# Interface mutations in a minibinder against ribonuclease VapC

The target is ribonuclease VapC from Synechococcales.

Target sequence: MILIDTNLWLYASLRETPHHSAAKAWLEATLNGDEAIALPWSVVLAVLCISTQHRLMLHPLKPEQALDLVEGWLQHPLVEVLQPSRTHWDRLRLLLQDAGTAGNRTSDAHLAALAIEHNCLLCSADSDFRRFAGLRFCNPLRAAER

Starting minibinder sequence: SSFDDMTPEEKFKFQVKMAKDKILNGELPEAEGLSDEEFEKELDEIFEEFKDMFIKYVKEQEENN

In silico complex, binder last:
């Protein structure tokens, strides 16, 4: 199972984003494969918010366009909506403690905890995820470059 | 406490908190120079537009058990 971070969903879906062509090619290959894809609600909500926010996008989507995008993912046979398990809070707390970094982003620790709980490979354009012990991580945009 | 003990509204607030943290404290290139207070209000308004969809989904999943 692959857990895909917010940045890759955005880059693959929106032409104005950096690395769009590479992210789109990677996501299309992944959706046409046979690996299950984990989709956390925090990622869904982040995509809906970022894609419609006029301060973050040159060409923000209308709400109905953003919902159509996300609905397409939710209807895909390989995509599974992922929720925290009963042990999520304990894992989150451990990851934040073990990372030992001031200003560590709680959202990244949340995704790392979900990936560990559900035995996922976490895919993200943000290589700072490598700081979380026990996390299987890949940056497919670096791996896809040449 | 356990995530399973949360109401659908509490689960929404948690997921919004994670999404908002990603936006405000993430390394988004376009976030530079934004006002904290005004920008946060705009984000909160957007999340509220999607609340009913989230609540409906969570209730449907939980009622299968």
């Amino acid at each position: 199972m692959i857990l895909i971070d917010t940045n890759l969903w955005l880059y693959a879906s929106l032409r104005e984003t950096p690395h769009h062509s590479a992210a789109k090619a990677w996501l299309e290959a992944t959706l046409n494969g046979d690996e299950a894809i984990a989709l956390p609600w925090s990622v869904v909500l982040a995509v809906l918010c970022i894609s419609t926010q006029h301060r973050l996008m040159l060409h923000p989507l209308k709400p109905e366009q953003a919902l159509d995008l996300v609905e397409g993912w939710l209807q895909h046979p390989l995509v599974e909506v992922l929720q925290p398990s009963r042990t999520h809070w304990d894992r989150l707390r451990l990851l934040l403690q073990d990372a030992g970094t001031a200003g560590n982003r709680t959202s990244d620790a949340h995704l790392a905890a979900l990936a560990i709980e559900h035995n996922c490979l976490l895919c993200s354009a943000d290589s700072d995820f490598r700081r979380f012990a026990g996390l299987r991580f890949c940056n497919p945009l670096r791996a896809a470059e040449r | 406490s356990s995530f399973d003990d949360m109401t659908p509204e509490e689960k929404f607030k948690f997921q919004v908190k994670m999404a908002k943290d990603k936006i405000l404290n993430g390394e988004l290139p376009e976030a530079e120079g934004l006002s904290d207070e005004e920008f946060e209000k705009e984000l909160d308004e957007i999340f509220e537009e999607f609340k009913d969809m989230f609540i409906k989904y969570v209730k449907e999943q939980e009622e299968n058990n």

All structures and outcomes described here were computed, and none was measured in an experiment.

## The two helices and the N-terminal loop

The first mutant, Asn25Trp/Ser35Gln/Phe50Val, was expected to be a much weaker binder than the starting design, which remained the parent sequence. In the binder's second helix, Phe50 had rested against target Leu48, Pro63 and Leu67. Valine reached only Leu48, probably leaving this hydrophobic patch underfilled. Trp25, in the first helix, met target Asn104, while loop position 35 made no lasting contact in either form.

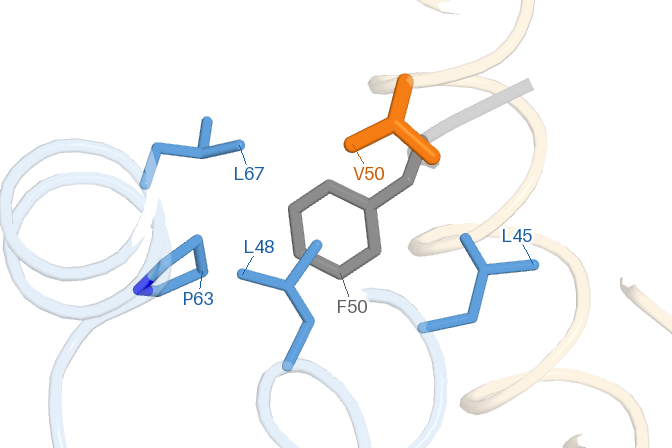
Phe50Val beside target Leu45, Leu48, Pro63 and Leu67, with the old side chain gray, the new one orange and target residues blue. Here and below, any dashes link polar atoms that lie close in one sampled model; the discussion ignores those that don't recur across predictions.

Lys11Asn/Asp21Gln, both in the first helix, left predicted affinity about unchanged and was not kept. The longer Gln21 preserved the aspartate's hydrogen bonds to target Thr106 and Ser107 and added one to the backbone of Gly103, but binder Lys22 lost its backbone bond to Ser107. Position 11 only grazed target Gln83 before and after.

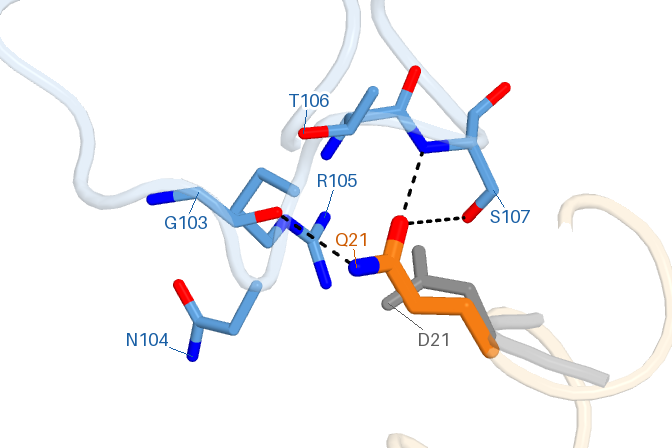
Asp21Gln with target residues Gly103 through Ser107.

Predicted affinity fell sharply with Phe3Leu/Glu42Gln. In the N-terminal loop, Leu3 still touched target Pro84 but exchanged Gln83 for His88, and binder Met6 and Phe14 lost contact with target Trp89. In the second helix, neutral Gln42 gave up the glutamate's salt bridge to target Arg55 and its hydrogen bond to Gln53. Either mutation could have been responsible.

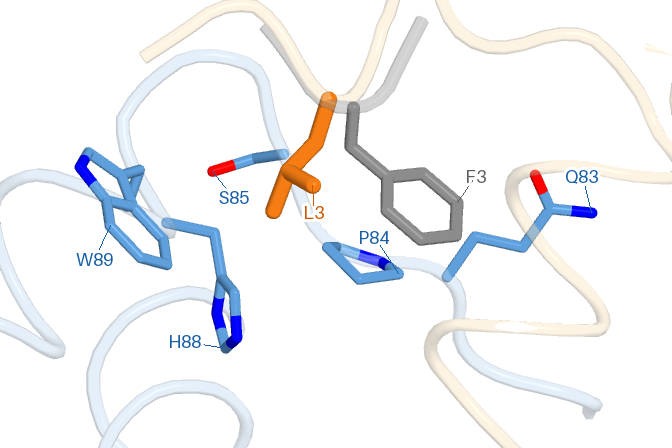
Phe3Leu near target Gln83, Pro84, His88 and Trp89.

Phe14Val/Lys22Arg/Phe47Gln was predicted to destabilize the complex severely. No reliable binding arrangement emerged, so the new contacts were unknown. In the parent sequence, Phe14 had lain against target Trp89 and His110, Lys22 had paired with target Asp5 and Asp108, and Phe47 in the second helix had covered target Leu45 and Cys49. Removing both aromatic rings plausibly cost too much hydrophobic packing.

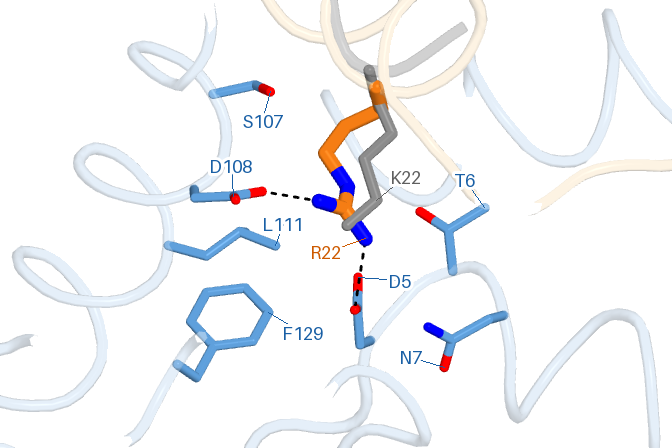
Lys22Arg among target Asp5, Thr6, Ser107 and Asp108.

## The connecting loop and its flanking helices

Leu34Phe/Glu42Asp was expected to be a weaker binder. In the loop between the helices, Phe34 added target Leu56 to the leucine's contact with Arg55. Asp42 kept the salt bridge to target Arg55 but lost the hydrogen bond to Gln53, suggesting that the length of this side chain mattered along with its charge.

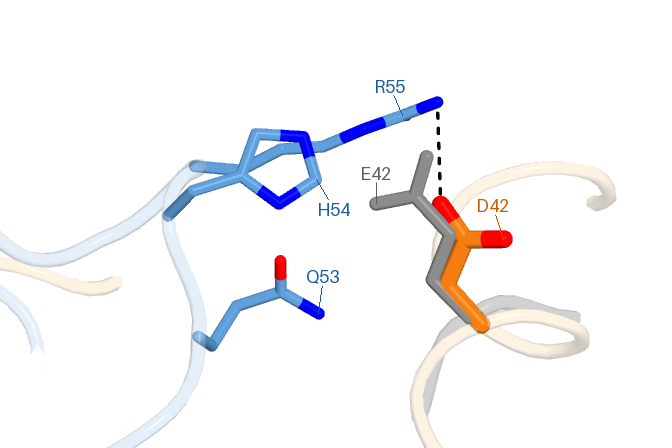
Glu42Asp beside target Gln53, His54 and Arg55.

Leu24Met/Phe39Leu/Tyr57Lys made little difference to predicted affinity, and the parent sequence was retained. Early in the second helix, Leu39 lost the phenylalanine's packing against target Gln53, Arg55 and Leu56. Near that helix's far end, Lys57 gave up target Val81 but stayed against Trp41 and formed a salt bridge with Glu71. The gain may have offset the loss. Position 24, in the first helix, had no persistent partner.

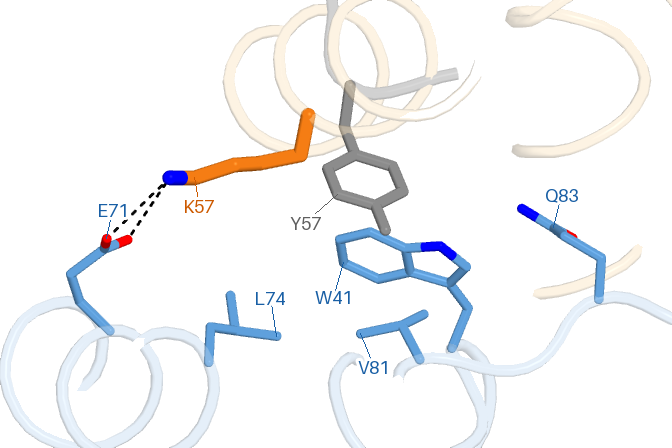
Tyr57Lys with target Trp41, Glu71 and Val81.

With Phe12Leu/Asn25Asp/Glu30Arg, predicted affinity dropped steeply. Leu12, in the first helix, no longer reached target Leu45. Loop residue Arg30 lost the glutamate's contact with target Leu56 and brushed Arg55, a potentially repulsive neighbor. Asp25 settled against target Arg105, without rescuing the mutant.

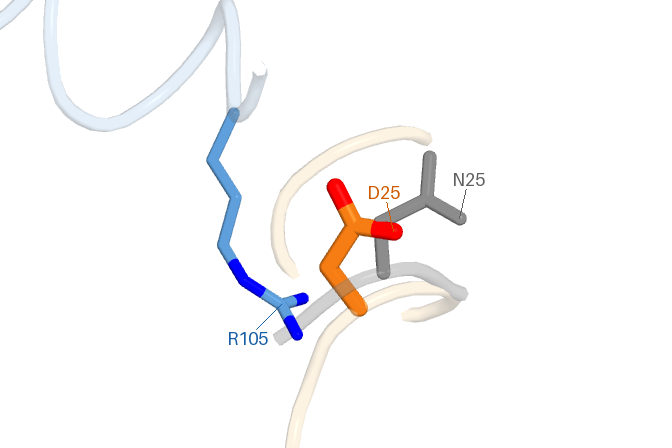
Asn25Asp next to target Arg105.

Glu30Met/Phe47Ile was predicted to destabilize the complex. Met30 preserved the contact with target Leu56, whereas Ile47 held target Cys49 but lost Leu45, and binder Leu43 slipped off Cys49. A shorter, branched side chain seemed unable to span the surface that the ring had covered.

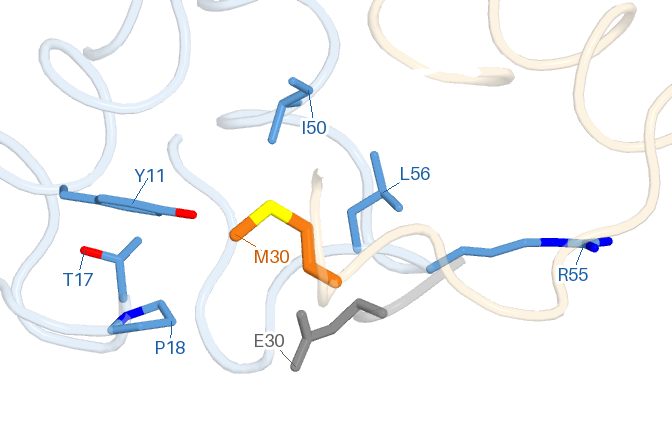
Glu30Met near target Ile50, Arg55 and Leu56.

## The N-terminal loop and first helix

Predicted affinity rose with Asp4Pro/Gln15Asp/Lys22Glu, which became the parent sequence. Where Asp4 had hardly engaged the target, Pro4 lay against target Ser85 and Arg86. Binder Ser2 and Asp5 gained a hydrogen bond and a salt bridge, respectively, to Arg86, perhaps because proline stiffened the loop. Asp15 packed against target Trp41 and Ser42 but lost the glutamine's hydrogen bond to the Ser42 backbone.

Glu22 hydrogen-bonded to target Thr6, yet surrendered the lysine's salt bridges and placed a negative charge near target Asp5. Those contacts did not explain a gain, and the charge reversal may simply have been tolerated.

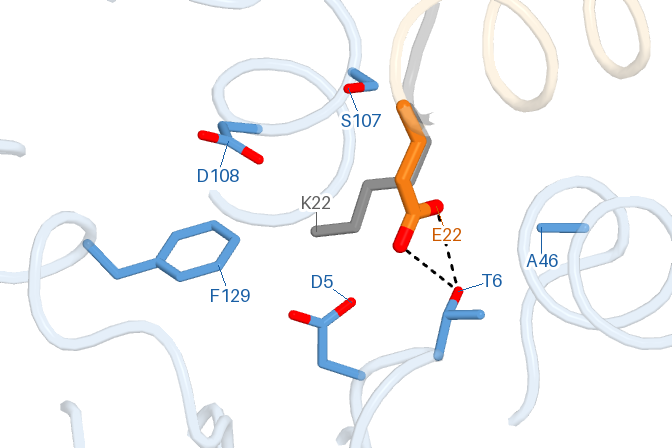
Lys22Glu among target Asp5, Thr6, Ser107 and Asp108.

Asp15Phe/Met18Thr/Phe50Val was expected to bind far more weakly than this new parent sequence. In the first helix, Phe15 added target Pro84, while Thr18 kept His110 and traded Thr106 for Ser42 and Ser107. Val50 again fell short of target Pro63 and Leu67, making it a likely contributor. Binder Glu42 also lost its salt bridge.

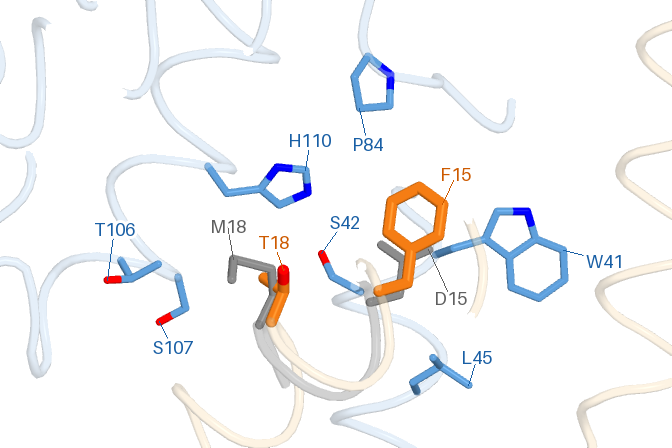
Asp15Phe and Met18Thr with target Trp41, Ser42, Pro84, Thr106, Ser107 and His110.

## The surface around target Cys49 and Gln53

Asn25Val/Phe39Ile/Ile46Leu was predicted to destabilize the complex greatly. Val25 stayed against target Arg105, but Ile39 retained only a glancing contact with Arg55. Midway along the second helix, Leu46 kept target Cys49 and lost Gln53, while binder Phe50 left target Pro63. Together these losses suggested a less well seated helix.

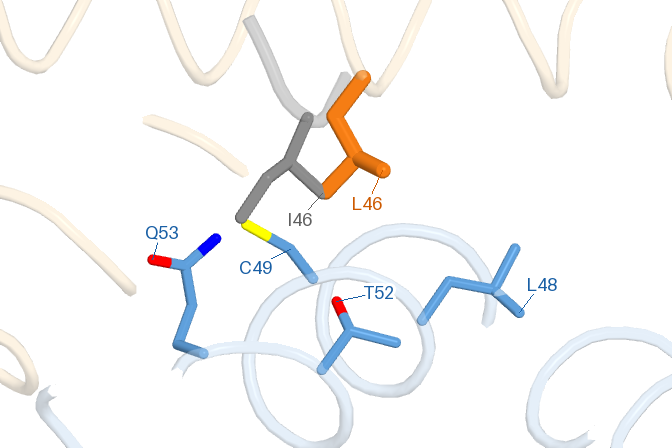
Ile46Leu beside target Leu48, Cys49, Thr52 and Gln53.

A large fall in predicted affinity accompanied Phe12Leu/Phe47Trp. Leu12 again missed target Leu45, and Trp47 touched Leu45 but lost Cys49. Since isoleucine at position 47 had kept only the opposite partner, phenylalanine appeared to have the shape needed to cover both.

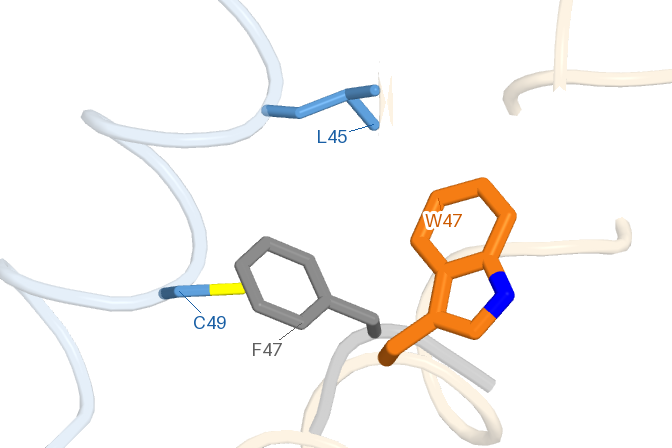
Phe47Trp against target Leu45 and Cys49.

Leu43Glu/Ile46Val, both in the second helix, was also expected to be a much weaker binder. Each position kept target Cys49 but lost Gln53, and binder Phe50 again left target Pro63. Placing a carboxylate in a largely nonpolar setting may have added a desolvation penalty.

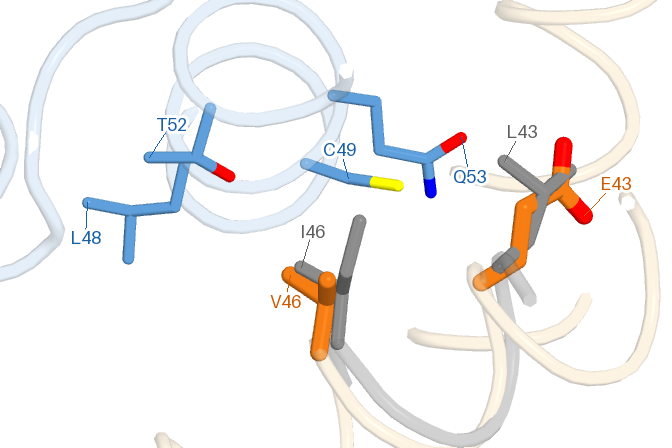
Ile46Val and Leu43Glu near target Cys49 and Gln53.

Ile46Thr/Tyr57Lys was predicted to stabilize the complex and became the parent sequence, carrying the earlier Pro4, Asp15 and Glu22 with it. Threonine is about the size of valine, but its hydroxyl hydrogen-bonded to target Gln53 while the residue still packed against Cys49. It thus kept a partner that leucine and valine had both lost. Lys57 again combined packing on target Trp41 with a salt bridge to Glu71, this time with binder Phe39 intact. Either mutation, or both, could have supplied the gain.

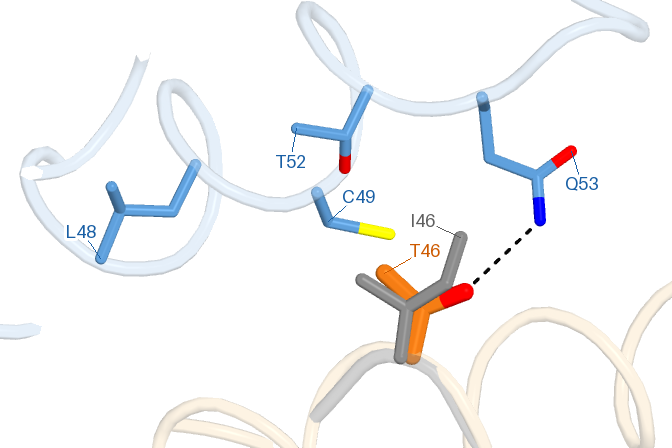
Ile46Thr beside target Leu48, Cys49, Thr52 and Gln53.

## The helix faces and their edges

Predicted affinity collapsed with Phe14Glu/Glu22Asp/Phe50Leu, and the mutant could not be placed on the target with confidence. It replaced the ring against target His110 with a charge, shortened the side chain bonded to target Thr6, and removed the ring spanning target Leu48, Pro63 and Leu67. As with the earlier loss of Phe14, the individual effects could not be separated.

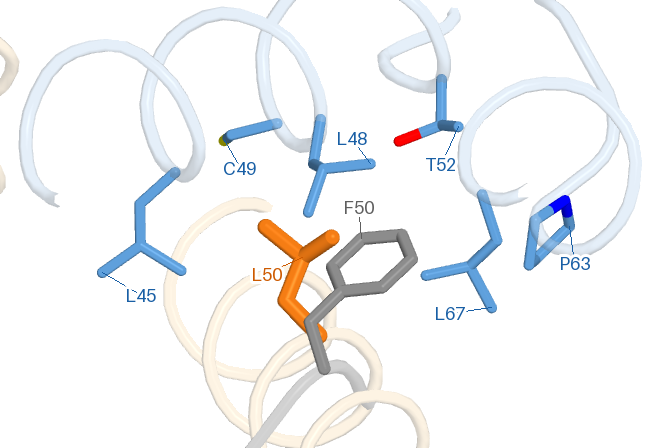
Phe50Leu, with the mutant laid onto the parent sequence's pose, near target Leu48, Pro63 and Leu67.

Lys11Ser/Leu43Met was expected to be a weaker binder. Lys11 had by now formed a hydrogen bond to target Gln83, which the short serine did not reproduce, and binder Ser2 and Asp5 lost their bonds to target Arg86. Met43, like glutamate before it, kept target Cys49 but lost Gln53.

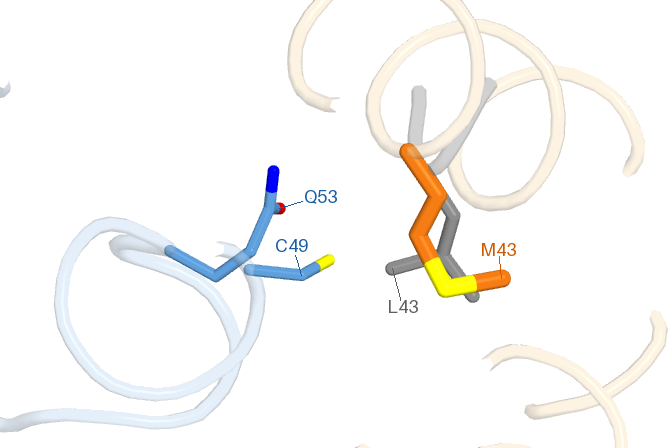
Leu43Met with target Cys49 and Gln53.

Phe12Leu/Phe39Val was predicted to destabilize the complex markedly. Leu12 only skimmed target Leu45, and Val39 lost target Arg55 and Leu56. Both smaller side chains probably left gaps, although the earlier mutant containing Leu39 showed that losing that ring need not lower predicted affinity overall.

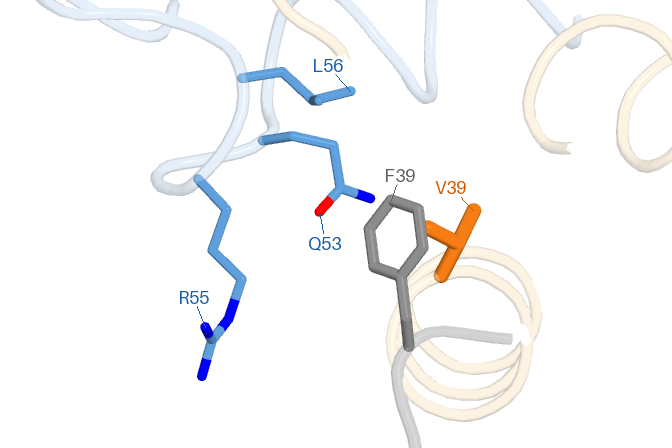
Phe39Val near target Gln53, Arg55 and Leu56.

## What the predictions favor

The best design was Asp4Pro/Gln15Asp/Lys22Glu/Ile46Thr/Tyr57Lys. It had a confidently modelled interface and was expected to be a stronger binder than the starting design.

Final sequence: SSFPDMTPEEKFKFDVKMAKDEILNGELPEAEGLSDEEFEKELDETFEEFKDMFIKKVKEQEENN

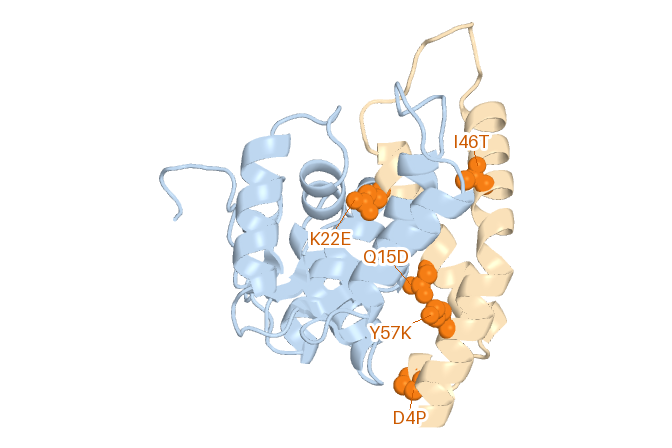
The final complex, with the target pale blue, the binder pale orange and side chains that differ from the start as orange spheres.

Because mutations came in groups, each positional preference is an inference. The predictions favored an aromatic core, with binder Phe12 and Phe47 over target Leu45, Phe50 across target Leu48, Pro63 and Leu67, and Phe14 against target His110. Binder Phe39 and Leu43 extended the packing toward target Arg55 and Gln53.

Around that core, they favored polar side chains matched to particular partners: binder Asp21 or glutamine at target Ser107, Glu42 at target Arg55, Thr46 at target Gln53, Lys57 at target Glu71, and a Pro4-containing loop beside target Arg86. The mutations to avoid were those that shrank the core rings, enlarged Phe47, introduced charge at binder positions 14 or 43, or gave up the second helix's hold on target Gln53 without compensation elsewhere.